Nanobody variants against a Streptomyces acyl-homoserine-lactone synthase

Target, acyl-homoserine-lactone synthase from Streptomyces: MTSFAAQDCTVLAGRAGDPCLAPALLEDMFRLRYEIFHRRLGWAVDVSNGRERDEFDDLDPAYAIAVHRPSNAVVGCVRLLPTAGPNMLSDVPAFQPALRGRPAPRSPHVWEASRFAIDPRVRHGPAGTPRPHLNPRGFQAVPRALLAAVGDYAADRGVDELVGLSGVTVEAMFHASGIPTTRIGDPPCRIGSVLCTAYSFAVADLVALANRVPHTATSAESIVTDVLAEAPS

Starting nanobody (both chains numbered sequentially): EVQLVESGGGLVQPGGSLTLSCAASGFTSSNYIDAWYRQAPGKKRELVAAINILGNHLYMDSVKGRFTISRDNAKNSVYLQMNSLRAEDTAVYYCARFDDFDDTWDSWGQGTLVTVSS

Folding the sequences together gives this model.
């Protein structure tokens, strides 16, 4: 069975066309999204060629991508869209109940994060545990590195906050990682099979993740299904 | 800094077609998204379709297969071809332009009314 040691992974951030995000890397990211969102979540969107892509990918978003250096495998990703333009939280009707009648954020200083995915074959701790579980101390090394890279990328561009819609268990992982959230709508609402909430969190808190001692003794379960779950529509 | 003017709205019967046009003028950044939004009476404004400068596009599910967004870079214009119109498409349609990752700004047109009624 193939596995990926977390300490061998690095993160790249940018847009399609940036030198660091070669076309082949983006294709591998879309394959990871297929494995996570189609196979695990049962979404039937654009399954040709084993890739998951939606129409928001056609609006030139930014991405952060985790790469296992020895194999060059893509093992994690997140998508970033400006809230000033079309984005999922503002414009996808299935997400509107989570806002509880409040307007979605729209600001040059706020971006939306979506499609947060981690390959379940990533190993975050010592061998001997078949599959990692959620770490009560927060995000494990690869998701933490992804979020830290997102923080750096967004901060360089004048962004103060990120917003997203996720299952409540992912919000709990932000809290366990020392990152407070501000809910846009309360209480959480059920979208499909997932109890979801829309919330914002500070870019500065993501930047600070890089300075924390990683938890290496216990692997966290992939949080990808809860963060990036969206109604199949 | 950019001015947007919509045209092409009007009264049409169900099953009919209209083409909306949006002419842009003024300063334009090198990277932006054009979109059509609509607002029916008593409803919030909703996205219909969007297109970037490379021609990549997005449609909301309510209009997929019936509406087509396109752009003409030489004329700095964006179009919405609306086919198989239904009563629920009745709305004021707005053209908007957004800068996607730099200092964000948006510009909106004044709107053009589309009425679908027998």
């Amino acid at each position: 069975m193939t596995s990926f040691a977390a300490q061998d992974c690095t993160v790249l951030a940018g847009r399609a066309g940036d030198p660091c995000l070669a076309p082949a890397l983006l294709e591998d990211m879309f394959r990871l999204r297929y494995e996570i969102f189609h196979r695990r979540l049962g979404w039937a969107v654009d399954v040709s060629n084993g890739r998951e892509r939606d129409e928001f990918d056609d609006l030139d978003p930014a991405y952060a991508i985790a790469v296992h250096r020895p194999s060059n495998a893509v093992v994690g990703c997140v998508r970033l869209l400006p809230t000033a333009g079309p984005n999922m939280l503002s414009d996808v009707p299935a997400f509107q109940p989570a806002l509880r009648g409040r307007p979605a954020p729209r600001s040059p200083h706020v971006w939306e994060a979506s499609r947060f995915a981690i390959d379940p074959r990533v190993r975050h701790g010592p061998a001997g545990t078949p599959r990692p579980h959620l770490n009560p101390r927060g995000f494990q090394a690869v998701p933490r590195a992804l979020l830290a890279a997102v923080g750096d990328y967004a901060a360089d561009r004048g962004v103060d906050e990120l917003v997203g819609l996720s299952g409540v268990t992912v919000e709990a992982m932000f809290h366990a990682s020392g990152i407070p959230t501000t809910r846009i709508g309360d209480p959480p609402c059920r979208i499909g099979s997932v109890l979801c909430t829309a919330y914002s969190f500070a870019v500065a808190d993501l930047v600070a993740l890089a300075n924390r001692v990683p938890h290496t003794a216990t692997s966290a379960e992939s949080i990808v299904t809860d963060v990036l779950a969206e109604a199949p529509s | 800094e950019v001015q947007l003017v919509e045209s092409g709205g009007g009264l049409v019967q169900p099953g009919g077609s209209l083409t909306l046009s949006c002419a842009a003028s003024g300063f334009t950044s090198s990277n932006y998204i054009d979109a059509w939004y609509r607002q029916a009476p008593g409803k919030k404004r909703e996205l219909v379709a969007a297109i970037n400068i490379l021609g990549n596009h997005l449609y909301m599910d309510s209009v997929k297969g019936r509406f087509t967004i396109s752009r003409d870079n030489a004329k700095n214009s964006v179009y919405l071809q609306m086919n198989s119109l239904r009563a629920e498409d009745t709305a004021v349609y707005y053209c908007a332009r957004f800068d996607d990752f730099d200092d964000t700004w948006d510009s909106w047109g004044q709107g053009t009314l589309v009425t679908v009624s027998s």

All structures and binding changes here are computed predictions, not measurements.

Q: After N52L, does the binder bind the target more or less avidly?

A: Less avidly, the model suggests. Asn52, in the binder's CDR2, hydrogen-bonds to the backbone of target Asp58. Leucine's side chain cannot make that bond, and the variant has no reliable pose. The starting design remains the baseline.

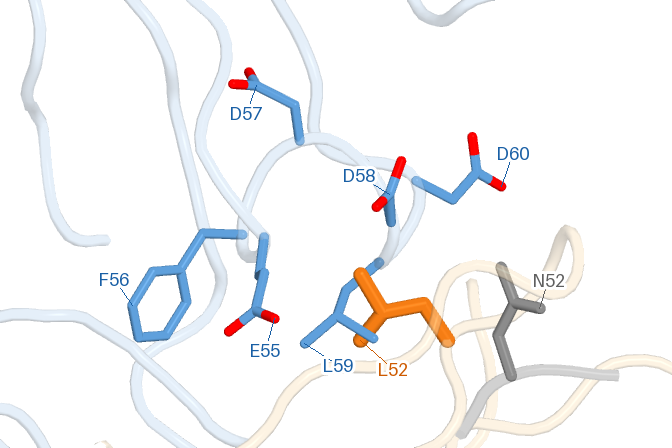
N52L overlaid on the baseline pose near target Asp58, Leu59 and Asp60, with the old side chain gray, the new one orange and target residues blue. Dashes in these pictures mark polar contacts in a single prediction; some don't hold up in repeat predictions, and the text doesn't count them.

Q: Should I expect L58I to leave binding intact, or change it?

A: Expect a change for the worse. Binder Leu58, also in CDR2, rests against target Glu55, Phe56 and Leu59. Isoleucine is similarly hydrophobic but branches closer to the backbone, so shape may matter here, although its own contacts are uncertain.

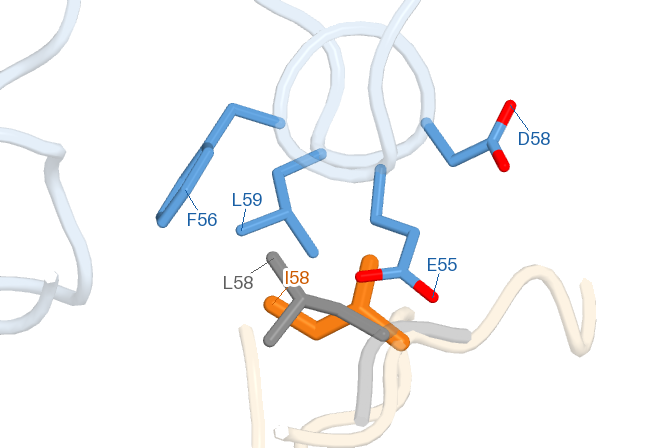
L58I beside target Glu55, Phe56, Asp58 and Leu59.

Q: What does L58N do to the interaction?

A: It loosens the predicted interaction. No dependable pose emerges, but a polar amide is probably a poor substitute for leucine against the hydrophobic side chains of target Phe56 and Leu59.

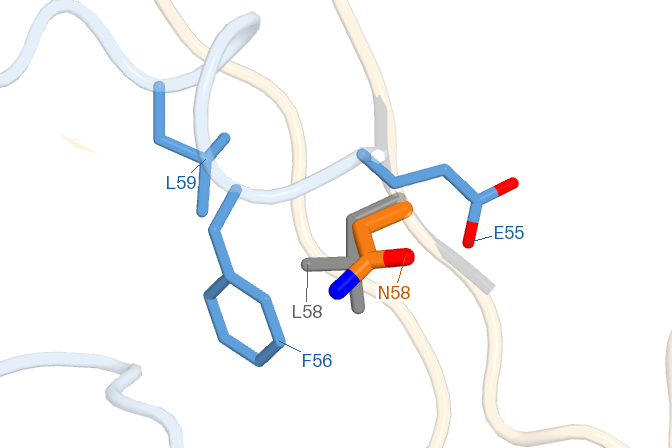
L58N overlaid on the baseline pose, with target Glu55, Phe56 and Leu59.

Q: Does L58F sacrifice binding strength?

A: Yes, predicted strength is sacrificed. Phenylalanine keeps the position hydrophobic, but its broad, rigid ring may not fit where leucine does. The model cannot place this variant with confidence.

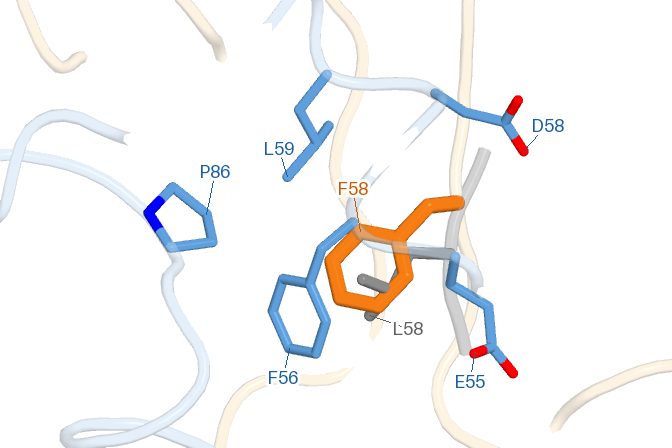
L58F among target Glu55, Phe56, Leu59 and Pro86.

Q: What's the binding verdict on F101L?

A: Unfavorable: weaker predicted binding. In the baseline, Phe101 of the binder's CDR3 lies against target Arg15, Pro61, Leu80, Pro82 and Trp111. The smaller leucine plausibly covers less of that surface, though its placement is unresolved.

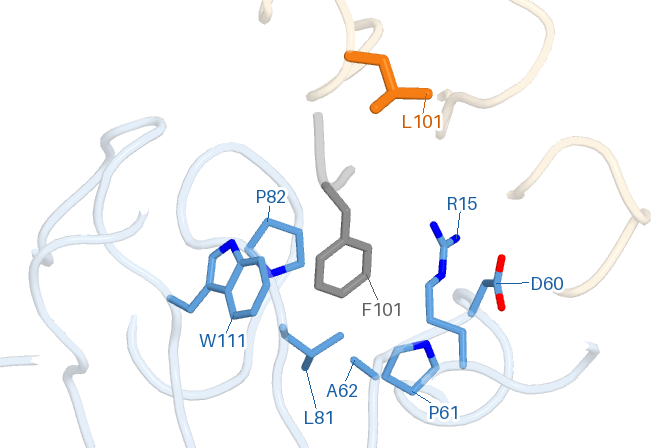
F101L overlaid on the baseline pose, with target Arg15, Pro61, Pro82 and Trp111.

Q: Could you help me understand how L58K affects recognition of the target?

A: Recognition suffers in the model, and the pose is uncertain. Lysine could in principle pair with target Glu55, but it also brings a charge to the spot where leucine meets target Phe56 and Leu59, which may cost more.

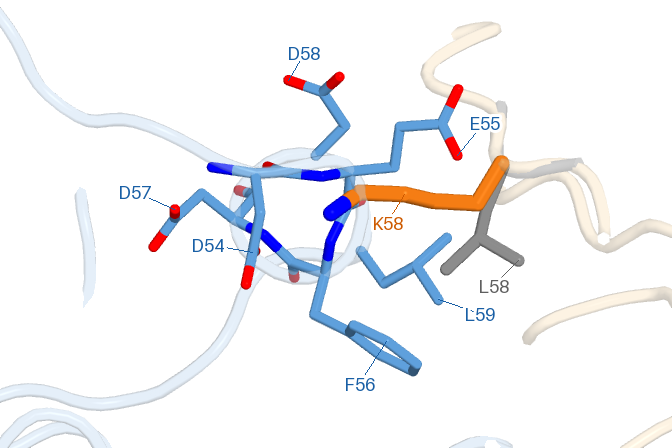
L58K overlaid on the baseline pose, with target residues Asp54 through Leu59.

Q: After L58R, does the binder hold the target more or less avidly?

A: Less avidly, by prediction. There is no trustworthy pose to inspect, but as with lysine, a long, charged side chain seems unable to replace leucine's compact packing, despite the target's acidic residues nearby.

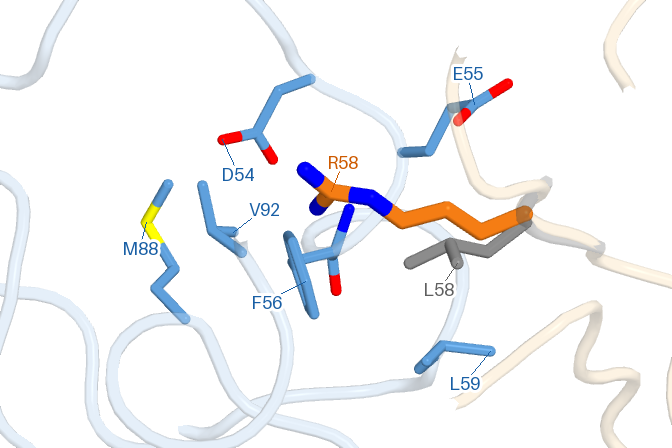
L58R overlaid on the baseline pose, with target Glu55, Phe56, Leu59 and Met88.

Q: Should I expect N52R to preserve binding, or change it?

A: Change it, for the worse, according to the model. Arginine can donate hydrogen bonds, but may be too long to meet the backbone of target Asp58 as binder Asn52 does. Its contacts cannot be assigned reliably, and the starting design is still the baseline.

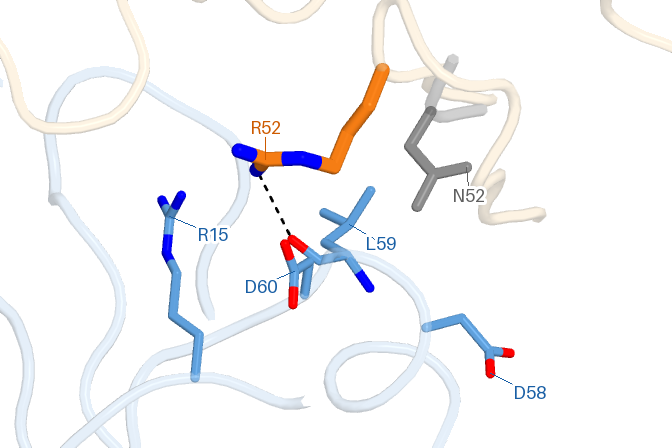
N52R near target Arg15, Asp58, Leu59 and Asp60.

Q: What does I53T do to the interaction?

A: It greatly tightens the predicted interaction, and this variant becomes the baseline. Neither isoleucine nor threonine at this CDR2 position touches the target consistently, and binder Ala50 loses its contact with target Leu59. The contacts do not explain the gain; a smaller, more polar residue might favor a different loop shape.

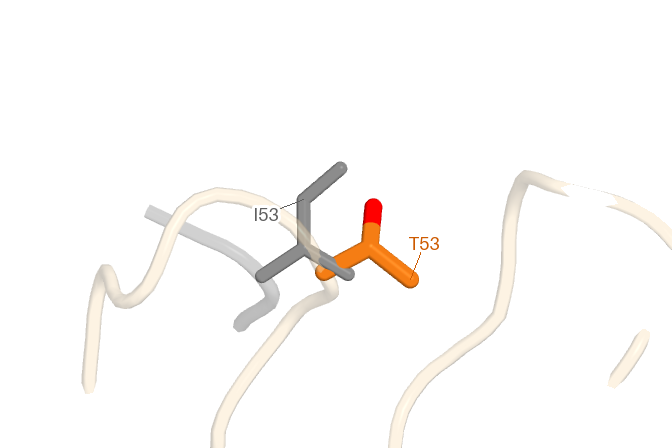
I53T, with no target residue close enough to draw.

Q: Does D100F sacrifice binding strength?

A: Yes, computed strength falls. In the new baseline, Asp100 of the binder's CDR3 only grazes target Pro108. Phenylalanine settles against target Pro82, Ala84 and Gly85, but binder Trp105 loses its packing against target Arg106. That loss may outweigh the added contacts, and the swap is dropped.

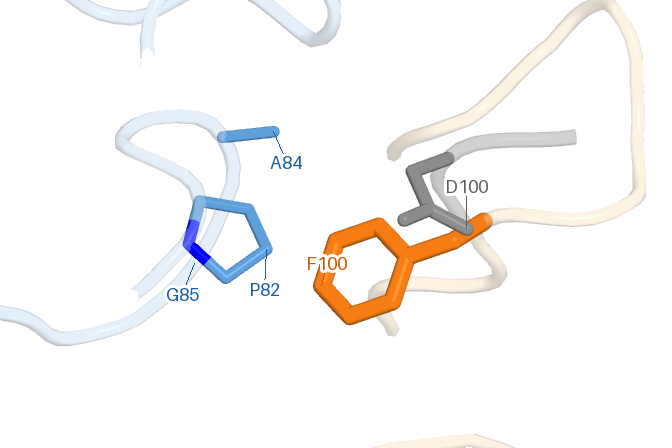
D100F beside target Pro82, Ala84 and Gly85.

Q: What's the binding verdict on F98M?

A: Unfavorable: much weaker predicted binding. Phe98, in the binder's CDR3, covers target Ala84, Gly85 and Pro86. A flat ring probably suits this loop of small residues better than flexible methionine, for which the model finds no convincing pose.

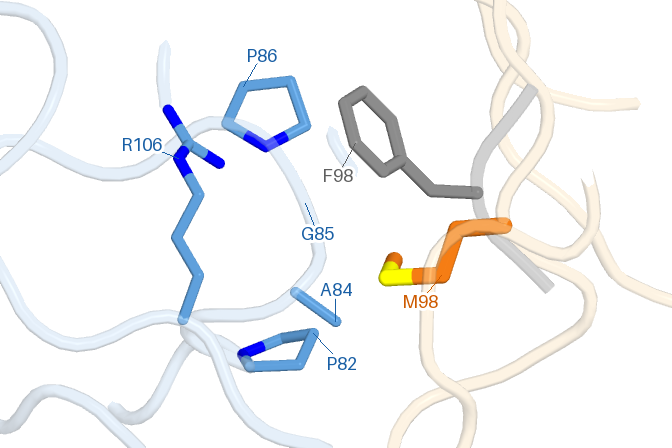
F98M with target Ala84, Gly85, Pro86 and Arg106.

Q: How does L54K affect the binder's recognition of the target?

A: Predicted recognition improves. Leu54, in the binder's CDR2, has no stable target contact, whereas lysine forms a salt bridge with target Asp60. That charge pair likely outweighs the lost packing between binder Asn56 and target Asp58. The baseline now carries I53T/L54K.

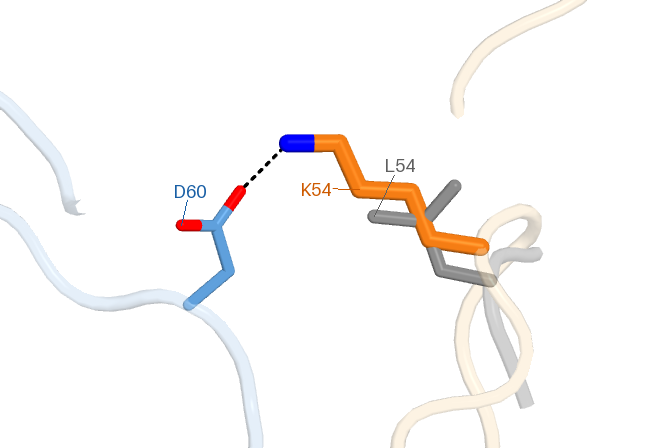
L54K beside target Asp60.

Q: After L58R on this baseline, does the binder bind more or less avidly?

A: Far less avidly, the model suggests. Binder Leu58 still sits against target Glu55, Phe56 and Leu59, and arginine again yields no reliable pose. The swaps carried forward apparently leave the preference for leucine in place.

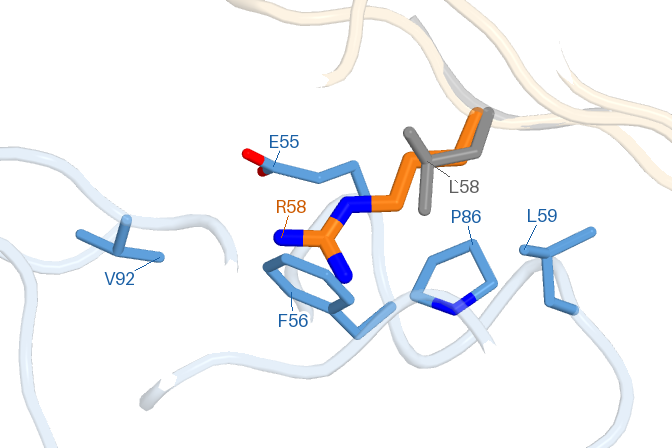
L58R overlaid on the baseline pose, with target Glu55, Phe56, Leu59 and Pro86.

Q: Should I expect N52S to leave binding intact, or change it?

A: Expect a large change for the worse. By this round, binder Asn52 only brushes target Leu59 and Asp60; serine skims target Asp58 instead, and the binder shifts. Binder Asn56 regains contact with target Asp58, binder Asp100 forms a salt bridge with target Arg15, and binder Asp61 no longer sits near the like-charged target Glu55. These changes look helpful, so they do not explain the result. Asparagine may help shape CDR2, and it stays.

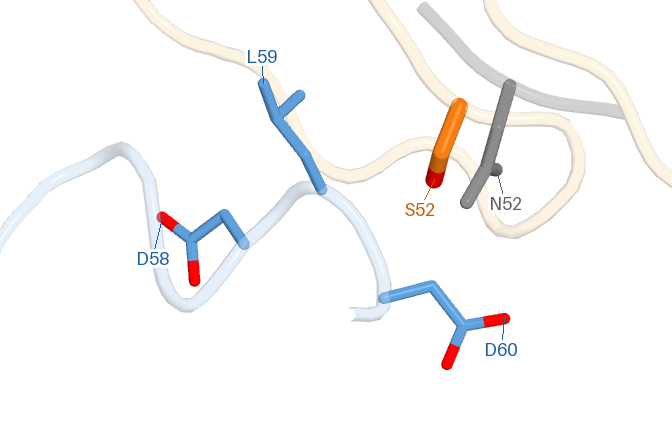
N52S near target Asp58, Leu59 and Asp60.

Q: What does F98L do to the interaction?

A: It loosens the modelled interaction. Leucine still meets target Ala84 and Gly85 but misses Pro86, and the pose shifts. Binder Asn56 and Tyr59 gain hydrogen bonds to target Asp58 and Glu55, respectively, and binder Asp61 parts from that glutamate. However, binder Trp105 loses target Ala84 and Arg106. The lost aromatic packing seems to matter more, so Phe98 is kept.

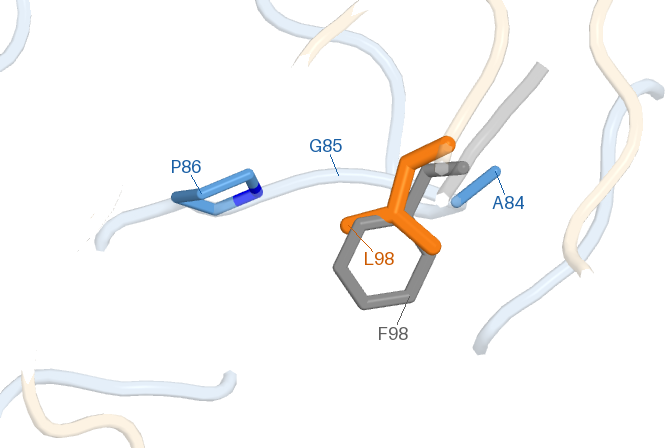
F98L beside target Ala84, Gly85 and Pro86.

Q: Does D106L sacrifice binding strength?

A: No, predicted strength improves, and the swap is carried forward. Neither residue at this CDR3 position makes a lasting target contact, but binder Phe98 now also lies against target Arg106. The benefit may be indirect, through the way CDR3 presents that ring.

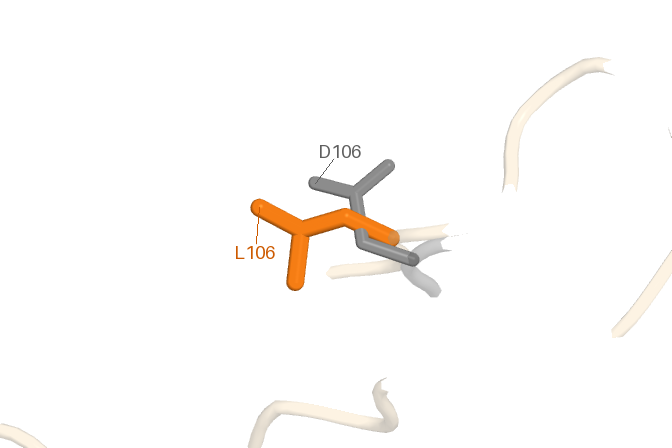
D106L, with no target residue near enough to show.

The best design overall carries I53T/L54K/D106L and is predicted to bind far better than the start, with a confidently modelled interface.

Its sequence: EVQLVESGGGLVQPGGSLTLSCAASGFTSSNYIDAWYRQAPGKKRELVAAINTKGNHLYMDSVKGRFTISRDNAKNSVYLQMNSLRAEDTAVYYCARFDDFDDTWLSWGQGTLVTVSS

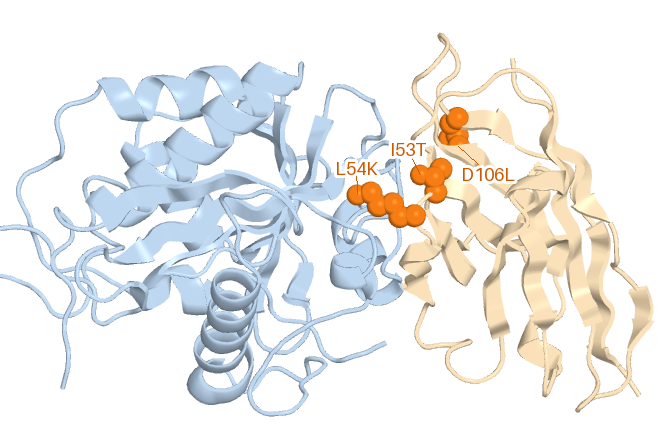
The whole final complex, with the target pale blue, the binder pale orange and the I53T/L54K/D106L side chains as orange spheres.

Q: What does this target want from a binder?

A: The predictions favor closely fitted hydrophobic side chains flanked by charge pairs. Binder position 58 suits leucine, against target Glu55, Phe56 and Leu59, and position 98 suits phenylalanine, over target Ala84 to Pro86 and Arg106. Binder Trp105 adds packing against target Ala84 and Arg106 to Pro108, binder Ile33 and Leu47 both meet target Pro86, and binder Tyr37 hydrogen-bonds to target Asp91 and Arg106, though no round tests these positions. Binder Lys54 and Lys64 pair with target Asp60 and Glu55, respectively.

The predictions also favor binder Asn52, Thr53 and Leu106, despite little or no direct contact in the final model. Binder Phe101 is preferred to leucine in the starting design, although it is not among the final contacts. They weigh against changing the shape or polarity of binder Leu58, removing the ring of Phe98, replacing Asn52 with leucine, arginine or serine, and putting phenylalanine at position 100.